# Designing a nanobody against a RelE/ParE family toxin

The target is a type II toxin-antitoxin system RelE/ParE family toxin from Rhizobium rosettiformans.

Target sequence: MTRPLIIHPDAAGELNDLYDYIAEHSGPDRAWGYVSAIKSFLVDLCAYPERGSLRSSAVDGLRIIGFRRRLSIAFVARDGDVLVLGFFYAGRSIDAALLAQRVNLTEGR

Starting nanobody, numbered sequentially along the chain: EVQLVESGGGLVQAGESLRLSCAASGSISSADTVGWYRQPPGKQREGVAAIAPGDLLAYAESVKGRFAISKANAKNTVYLQMNSLRPEDTAVYYCKVQRGGRNYWGQGTQVTVSS

All the structures and binding outcomes here come from computation, and none has been measured.

## Step 1: A31Q + G54P + L56Y

With A31Q + G54P + L56Y, predicted affinity decreases sharply. In the parent, A31 in CDR1 hydrogen-bonds through its backbone to target N16. In CDR2, G54's backbone bonds to target K39, and L56 rests against target I7 and K39. The variant has no reliable pose. Proline may constrain CDR2, but the replacements cannot be judged separately.

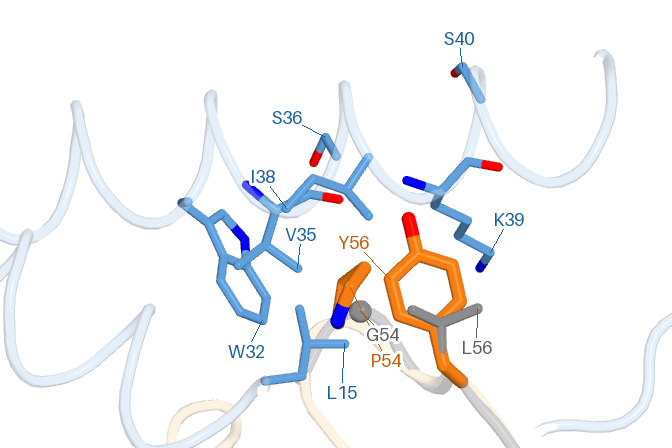
L56Y and G54P overlaid on the parent's pose near target V35 and K39, with old side chains gray, new ones orange and target residues blue. Here and below, any dashes link polar atoms that lie close in one sampled model; some don't hold up in repeat predictions, and the text doesn't count them.

## Step 2: T33R + P53L + G54R

T33R + P53L + G54R is expected to be a much weaker binder. The parent's T33 hydrogen-bonds to target N16, and its P53 lies against target N16, Y19 and W32. The variant cannot be placed with confidence, perhaps because these larger residues crowd the target's helices.

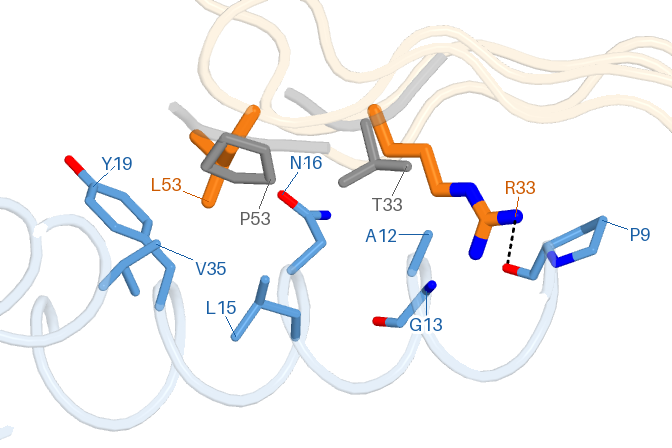
P53L and T33R beside target A12, N16 and Y19.

## Step 3: G101L

G101L alone makes the modelled interface deteriorate badly. The parent's G101, in CDR3, forms a backbone hydrogen bond with target D20. Leucine leaves the pose uncertain, possibly because a purely hydrophobic side chain suits this acidic patch poorly.

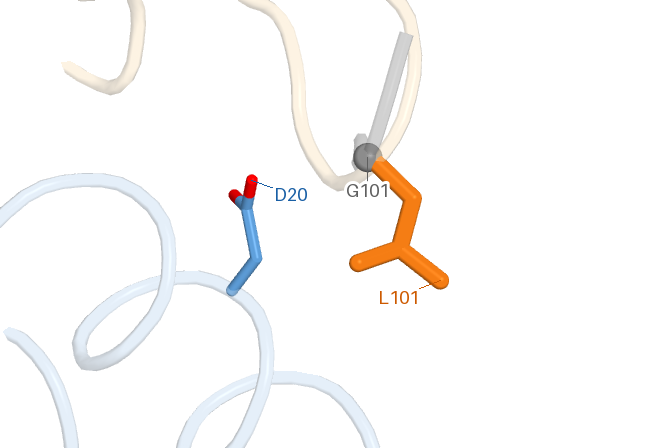
G101L overlaid on the parent's pose at target D20.

## Step 4: D32H + T33V + Y59F

D32H + T33V + Y59F brings a large decrease in predicted affinity, and no dependable pose. The parent's D32 only grazes target N16, and its Y59 pairs with target I7 through the backbone, which phenylalanine could also do. Valine lacks the hydroxyl that T33 offers target N16, a plausible but unproven cause.

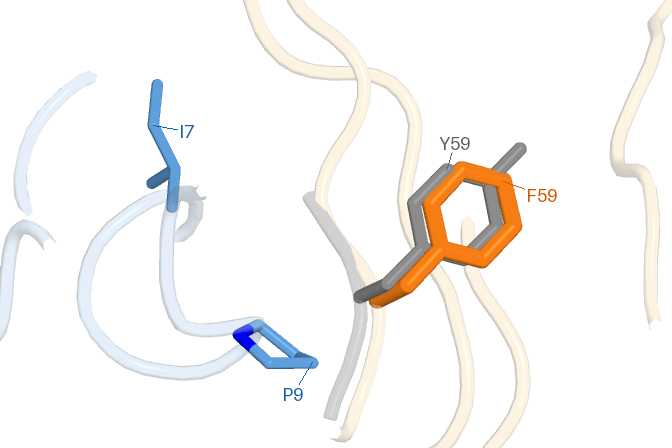
Y59F next to target I7 and P9.

## Step 5: P53I

With P53I, the modelled interface improves. Isoleucine keeps proline's contacts with target N16, Y19 and W32 and also reaches V35, so its branched side chain probably fills this largely hydrophobic patch better. Elsewhere, binder A58 meets target P9 and framework K64 gains a salt bridge to target D81, though it also nears the like-charged target R78. Binder G100 loses its backbone bond to target D20. This design becomes the parent.

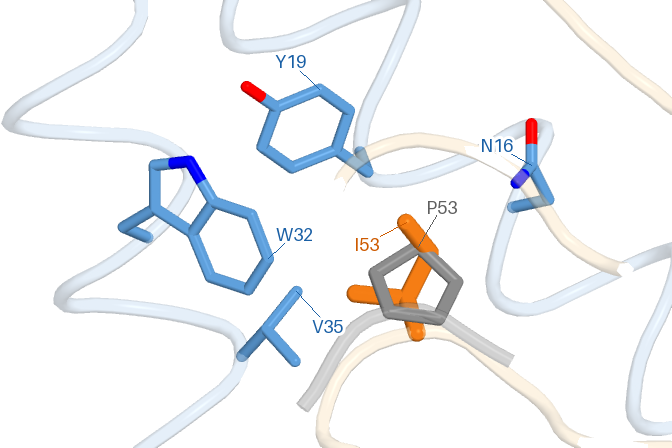
P53I among target N16, Y19, W32 and V35.

## Step 6: I53Y

Predicted affinity decreases steeply with I53Y. The parent's isoleucine fits among target N16, Y19, W32 and V35, whereas tyrosine yields no trustworthy pose. A long, rigid ring may be the wrong shape for that space.

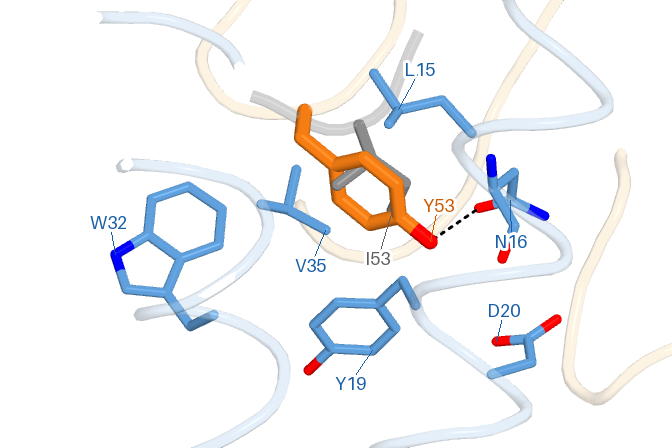
I53Y near target Y19, W32 and V35.

## Step 7: G100R

G100R is expected to be a stronger binder, and it is carried forward. Both glycine and arginine at this CDR3 position merely brush target D20, so the contacts do not explain the gain. Longer-range attraction to the target's acidic D17, D20 and E24 is one possibility.

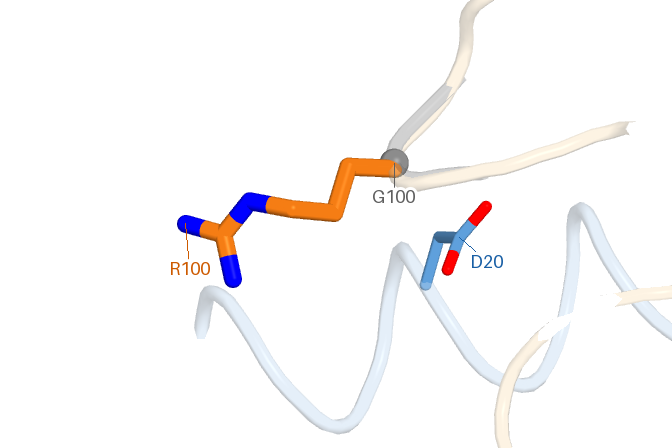
G100R near target D20.

## Step 8: A52W

The modelled interface deteriorates severely with A52W. The parent's A52, in CDR2, sits against target A12, and the variant finds no convincing pose. Two alanines in contact imply a close approach, probably too close for tryptophan.

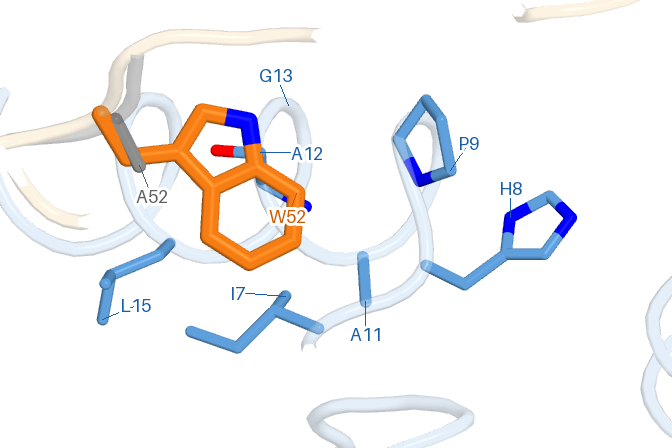
A52W overlaid on the parent's pose near target P9, A12 and L15.

## Step 9: A58Y

A58Y is expected to be a far weaker binder. The parent's A58 nestles against target I7 and P9, beside the backbone pairing of binder Y59 with target I7. With tyrosine the placement becomes unreliable, perhaps because the ring holds the two backbones apart.

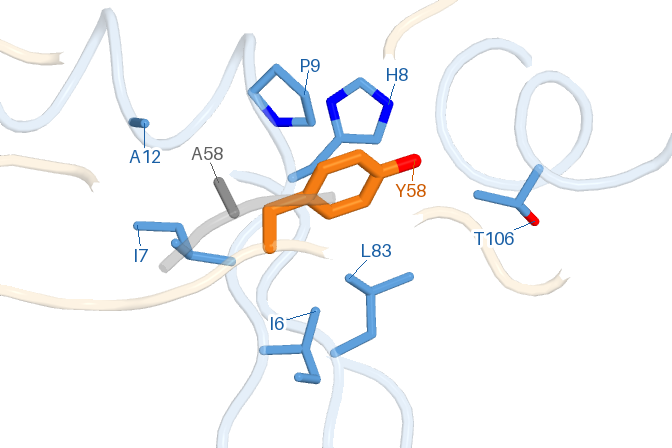
A58Y beside target I7, H8 and P9.

## Step 10: A31G + A50L + L56Y + Q98L

For A31G + A50L + L56Y + Q98L, predicted affinity decreases greatly, and no pose is credible. The parent's Q98, in CDR3, hydrogen-bonds to target D17 and the backbone of G13, which leucine's side chain cannot do. The variant also drops the methyl of binder A31 near target Y19, enlarges binder A50 near target A12, and adds a ring at binder 56. Any of these could contribute.

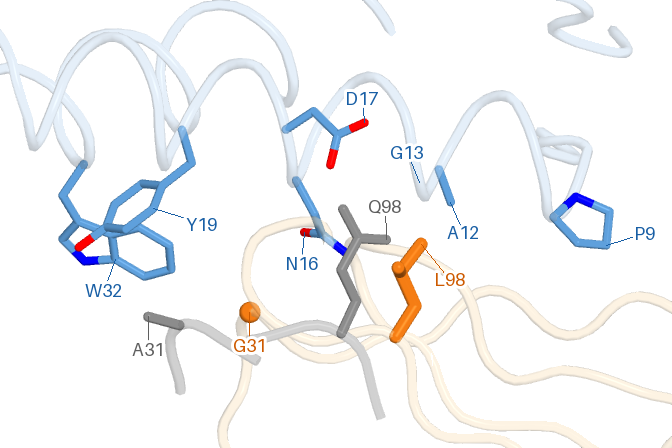
Q98L and A31G near target G13, N16, D17 and Y19.

## Step 11: G54V + Y59F + G101R

Predicted affinity increases with G54V + Y59F + G101R. Binder V54 keeps the backbone bond to target K39 and adds contacts with target W32, V35 and K39. Binder F59 preserves the pairing with target I7.

In CDR3, R101 retains its backbone bond to target D20, lies along target D20, Y21 and E24, and forms a salt bridge with E24. Binder R100 also gains a backbone bond to target D20. Given leucine's result in step 3, position 101 seems to accept a side chain whose charge suits the surface. Both packing and charge may help, and all three replacements enter the parent.

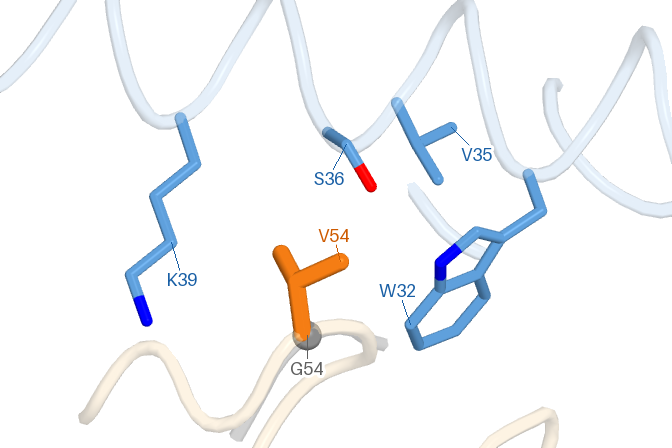
G54V against target W32, V35, S36 and K39.

## Step 12: V54P + A58F + Q98Y + R99S

Under V54P + A58F + Q98Y + R99S, the modelled interface deteriorates drastically, leaving no well-defined pose. The binder trades away the valine touching target W32 and V35, the glutamine bonded to target D17, and a positive charge near target D20. It also puts another ring at position 58, so there are several suspects.

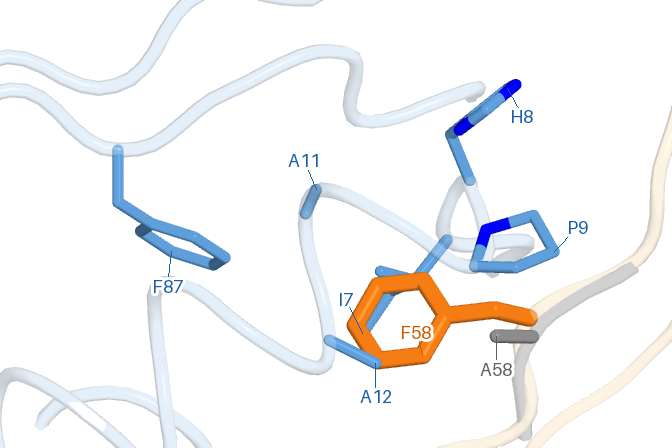
A58F overlaid on the parent's pose near target I7, P9 and A12.

## Step 13: A58W

A58W causes a large decrease in predicted affinity. Tryptophan touches more of the target than alanine does, spanning I6, I7, H8 and P9, but the nanobody shifts. Binder L56 reaches target L5, and binder R101 gains a salt bridge to target D17. Meanwhile, binder F59 loses its pairing with target I7, framework Y37 loses its hydrogen bond to target D10, and binder T33 no longer nestles against target N16. The ring appears to act as a wedge, displacing contacts worth more than it adds.

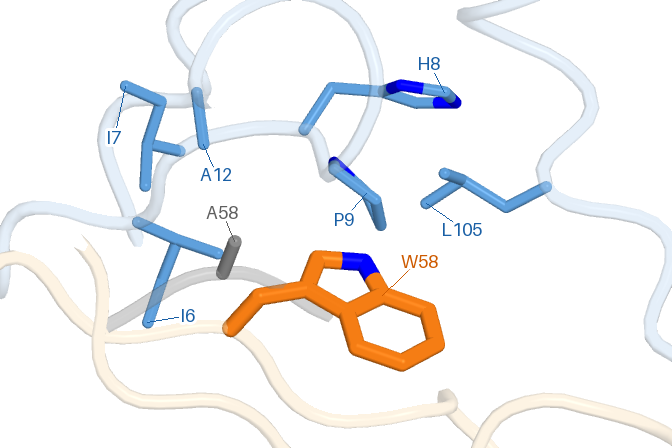
A58W alongside target I6, I7, H8 and P9.

## Step 14: T33S + L56A + A58V + R100S

T33S + L56A + A58V + R100S is expected to be a much weaker binder, and its pose is unresolved. It trims binder side chains that contact target N16, I7 and K39, enlarges position 58, and removes the arginine gained in step 7. Their separate effects are unknown.

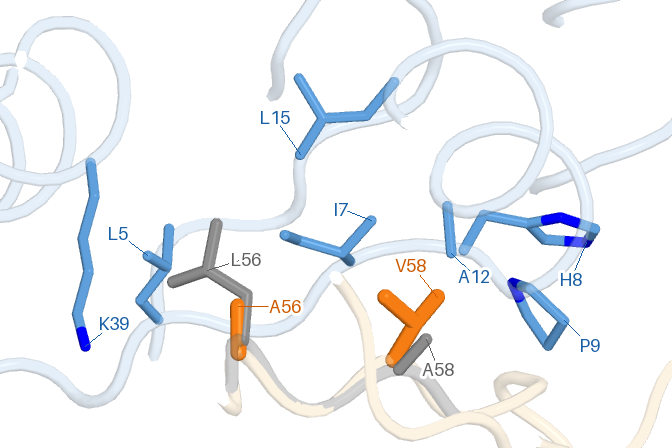
A58V and L56A overlaid on the parent's pose near target I7, P9 and K39.

## Step 15: S30G + A31R + D32N + A52T

The modelled interface improves with S30G + A31R + D32N + A52T, which becomes the parent. Binder G30 gives up serine's contact with target W32. Binder R31 no longer has alanine's backbone bond to target N16, but it stretches across target Y19 and W32 and hydrogen-bonds to Y19 and the backbone of P28. Binder N32 stays peripheral while shedding a negative charge, and T52 still meets target A12.

Elsewhere, binder L56 reaches target L5, while binder I53, Q98 and R100 lose contacts with target W32, G13 and D20, respectively. Arginine's reach is an appealing explanation for the gain, though it is not tested alone.

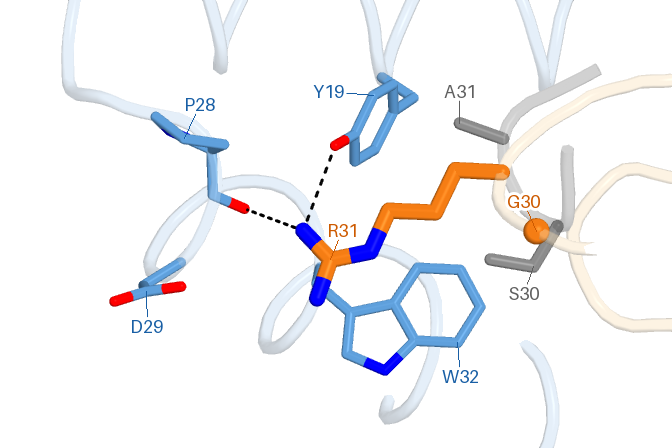
A31R and S30G near target Y19, P28, D29 and W32.

## Step 16: R31V + L56Y + R100Y

With R31V + L56Y + R100Y, predicted affinity decreases heavily and the pose becomes doubtful. Valine cannot reproduce the side-chain hydrogen bonds of binder R31, and position 100 loses its charge. Tyrosine may also fit poorly where binder L56 meets target L5, I7 and K39. Every variant carrying L56Y has fared badly, but always with other replacements.

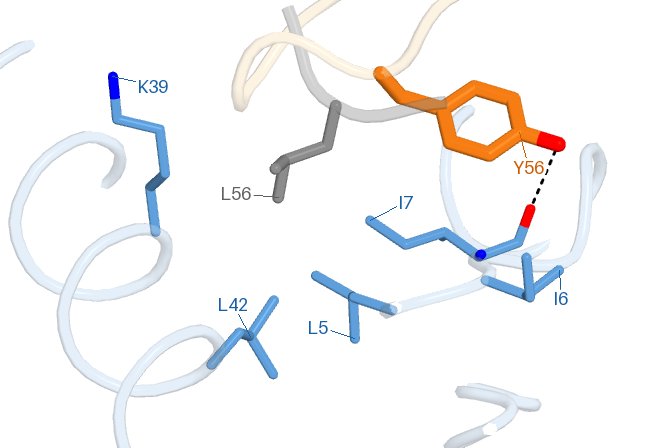
L56Y near target L5, I7, K39 and L42.

## Step 17: R100K

R100K leaves predicted affinity essentially unchanged, and the parent keeps arginine. Lysine likewise only skims target D20, which fits the idea that this position contributes charge more than a specific contact.

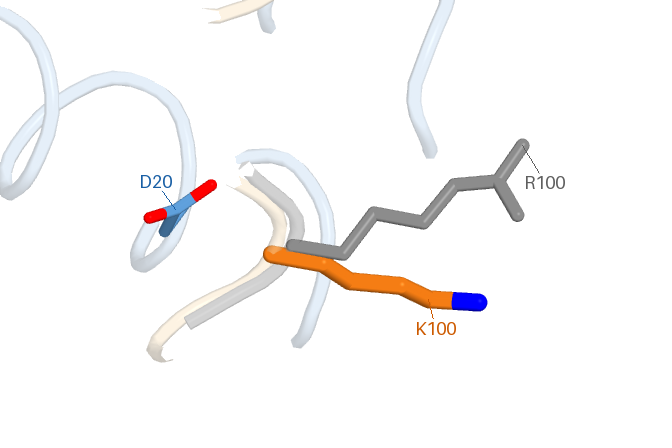
R100K near target D20.

## The resulting design

The best design is the one from step 15, carrying S30G + A31R + D32N + A52T + P53I + G54V + Y59F + G100R + G101R. Its interface is confidently modelled, and it is expected to be a much stronger binder than the starting nanobody.

Final sequence: EVQLVESGGGLVQAGESLRLSCAASGSISGRNTVGWYRQPPGKQREGVAAITIVDLLAFAESVKGRFAISKANAKNTVYLQMNSLRPEDTAVYYCKVQRRRRNYWGQGTQVTVSS

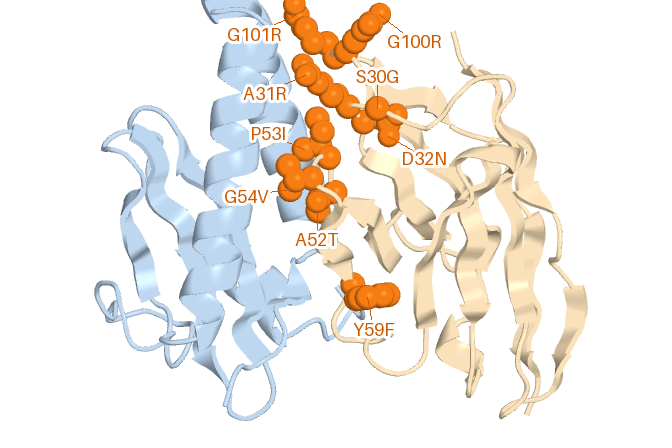
The whole final complex, with the target pale blue, the binder pale orange and side chains that differ from the start as orange spheres.

## What this target wants from a binder

Along the target's strand, the predictions favor backbone pairing between binder residues 57 and 59 and target I7, with leucine at 56 and a small alanine at 58. Framework E61 and K64 add salt bridges to target R78 and D81.

Against the helices, they favor branched aliphatic side chains at binder 53 and 54, covering target L15, Y19, W32 and V35. The best design also has arginine at 31 reaching target Y19 and W32, and keeps polar T33 and Q98 for hydrogen bonds to target N16 and D17. Near target D20 and E24, positive charge is favored: arginine or lysine at binder 100, and arginine at 101.

The clearest things to avoid, each predicted to be costly on its own, are large aromatic rings at binder 52, 53 and 58, and leucine at 101.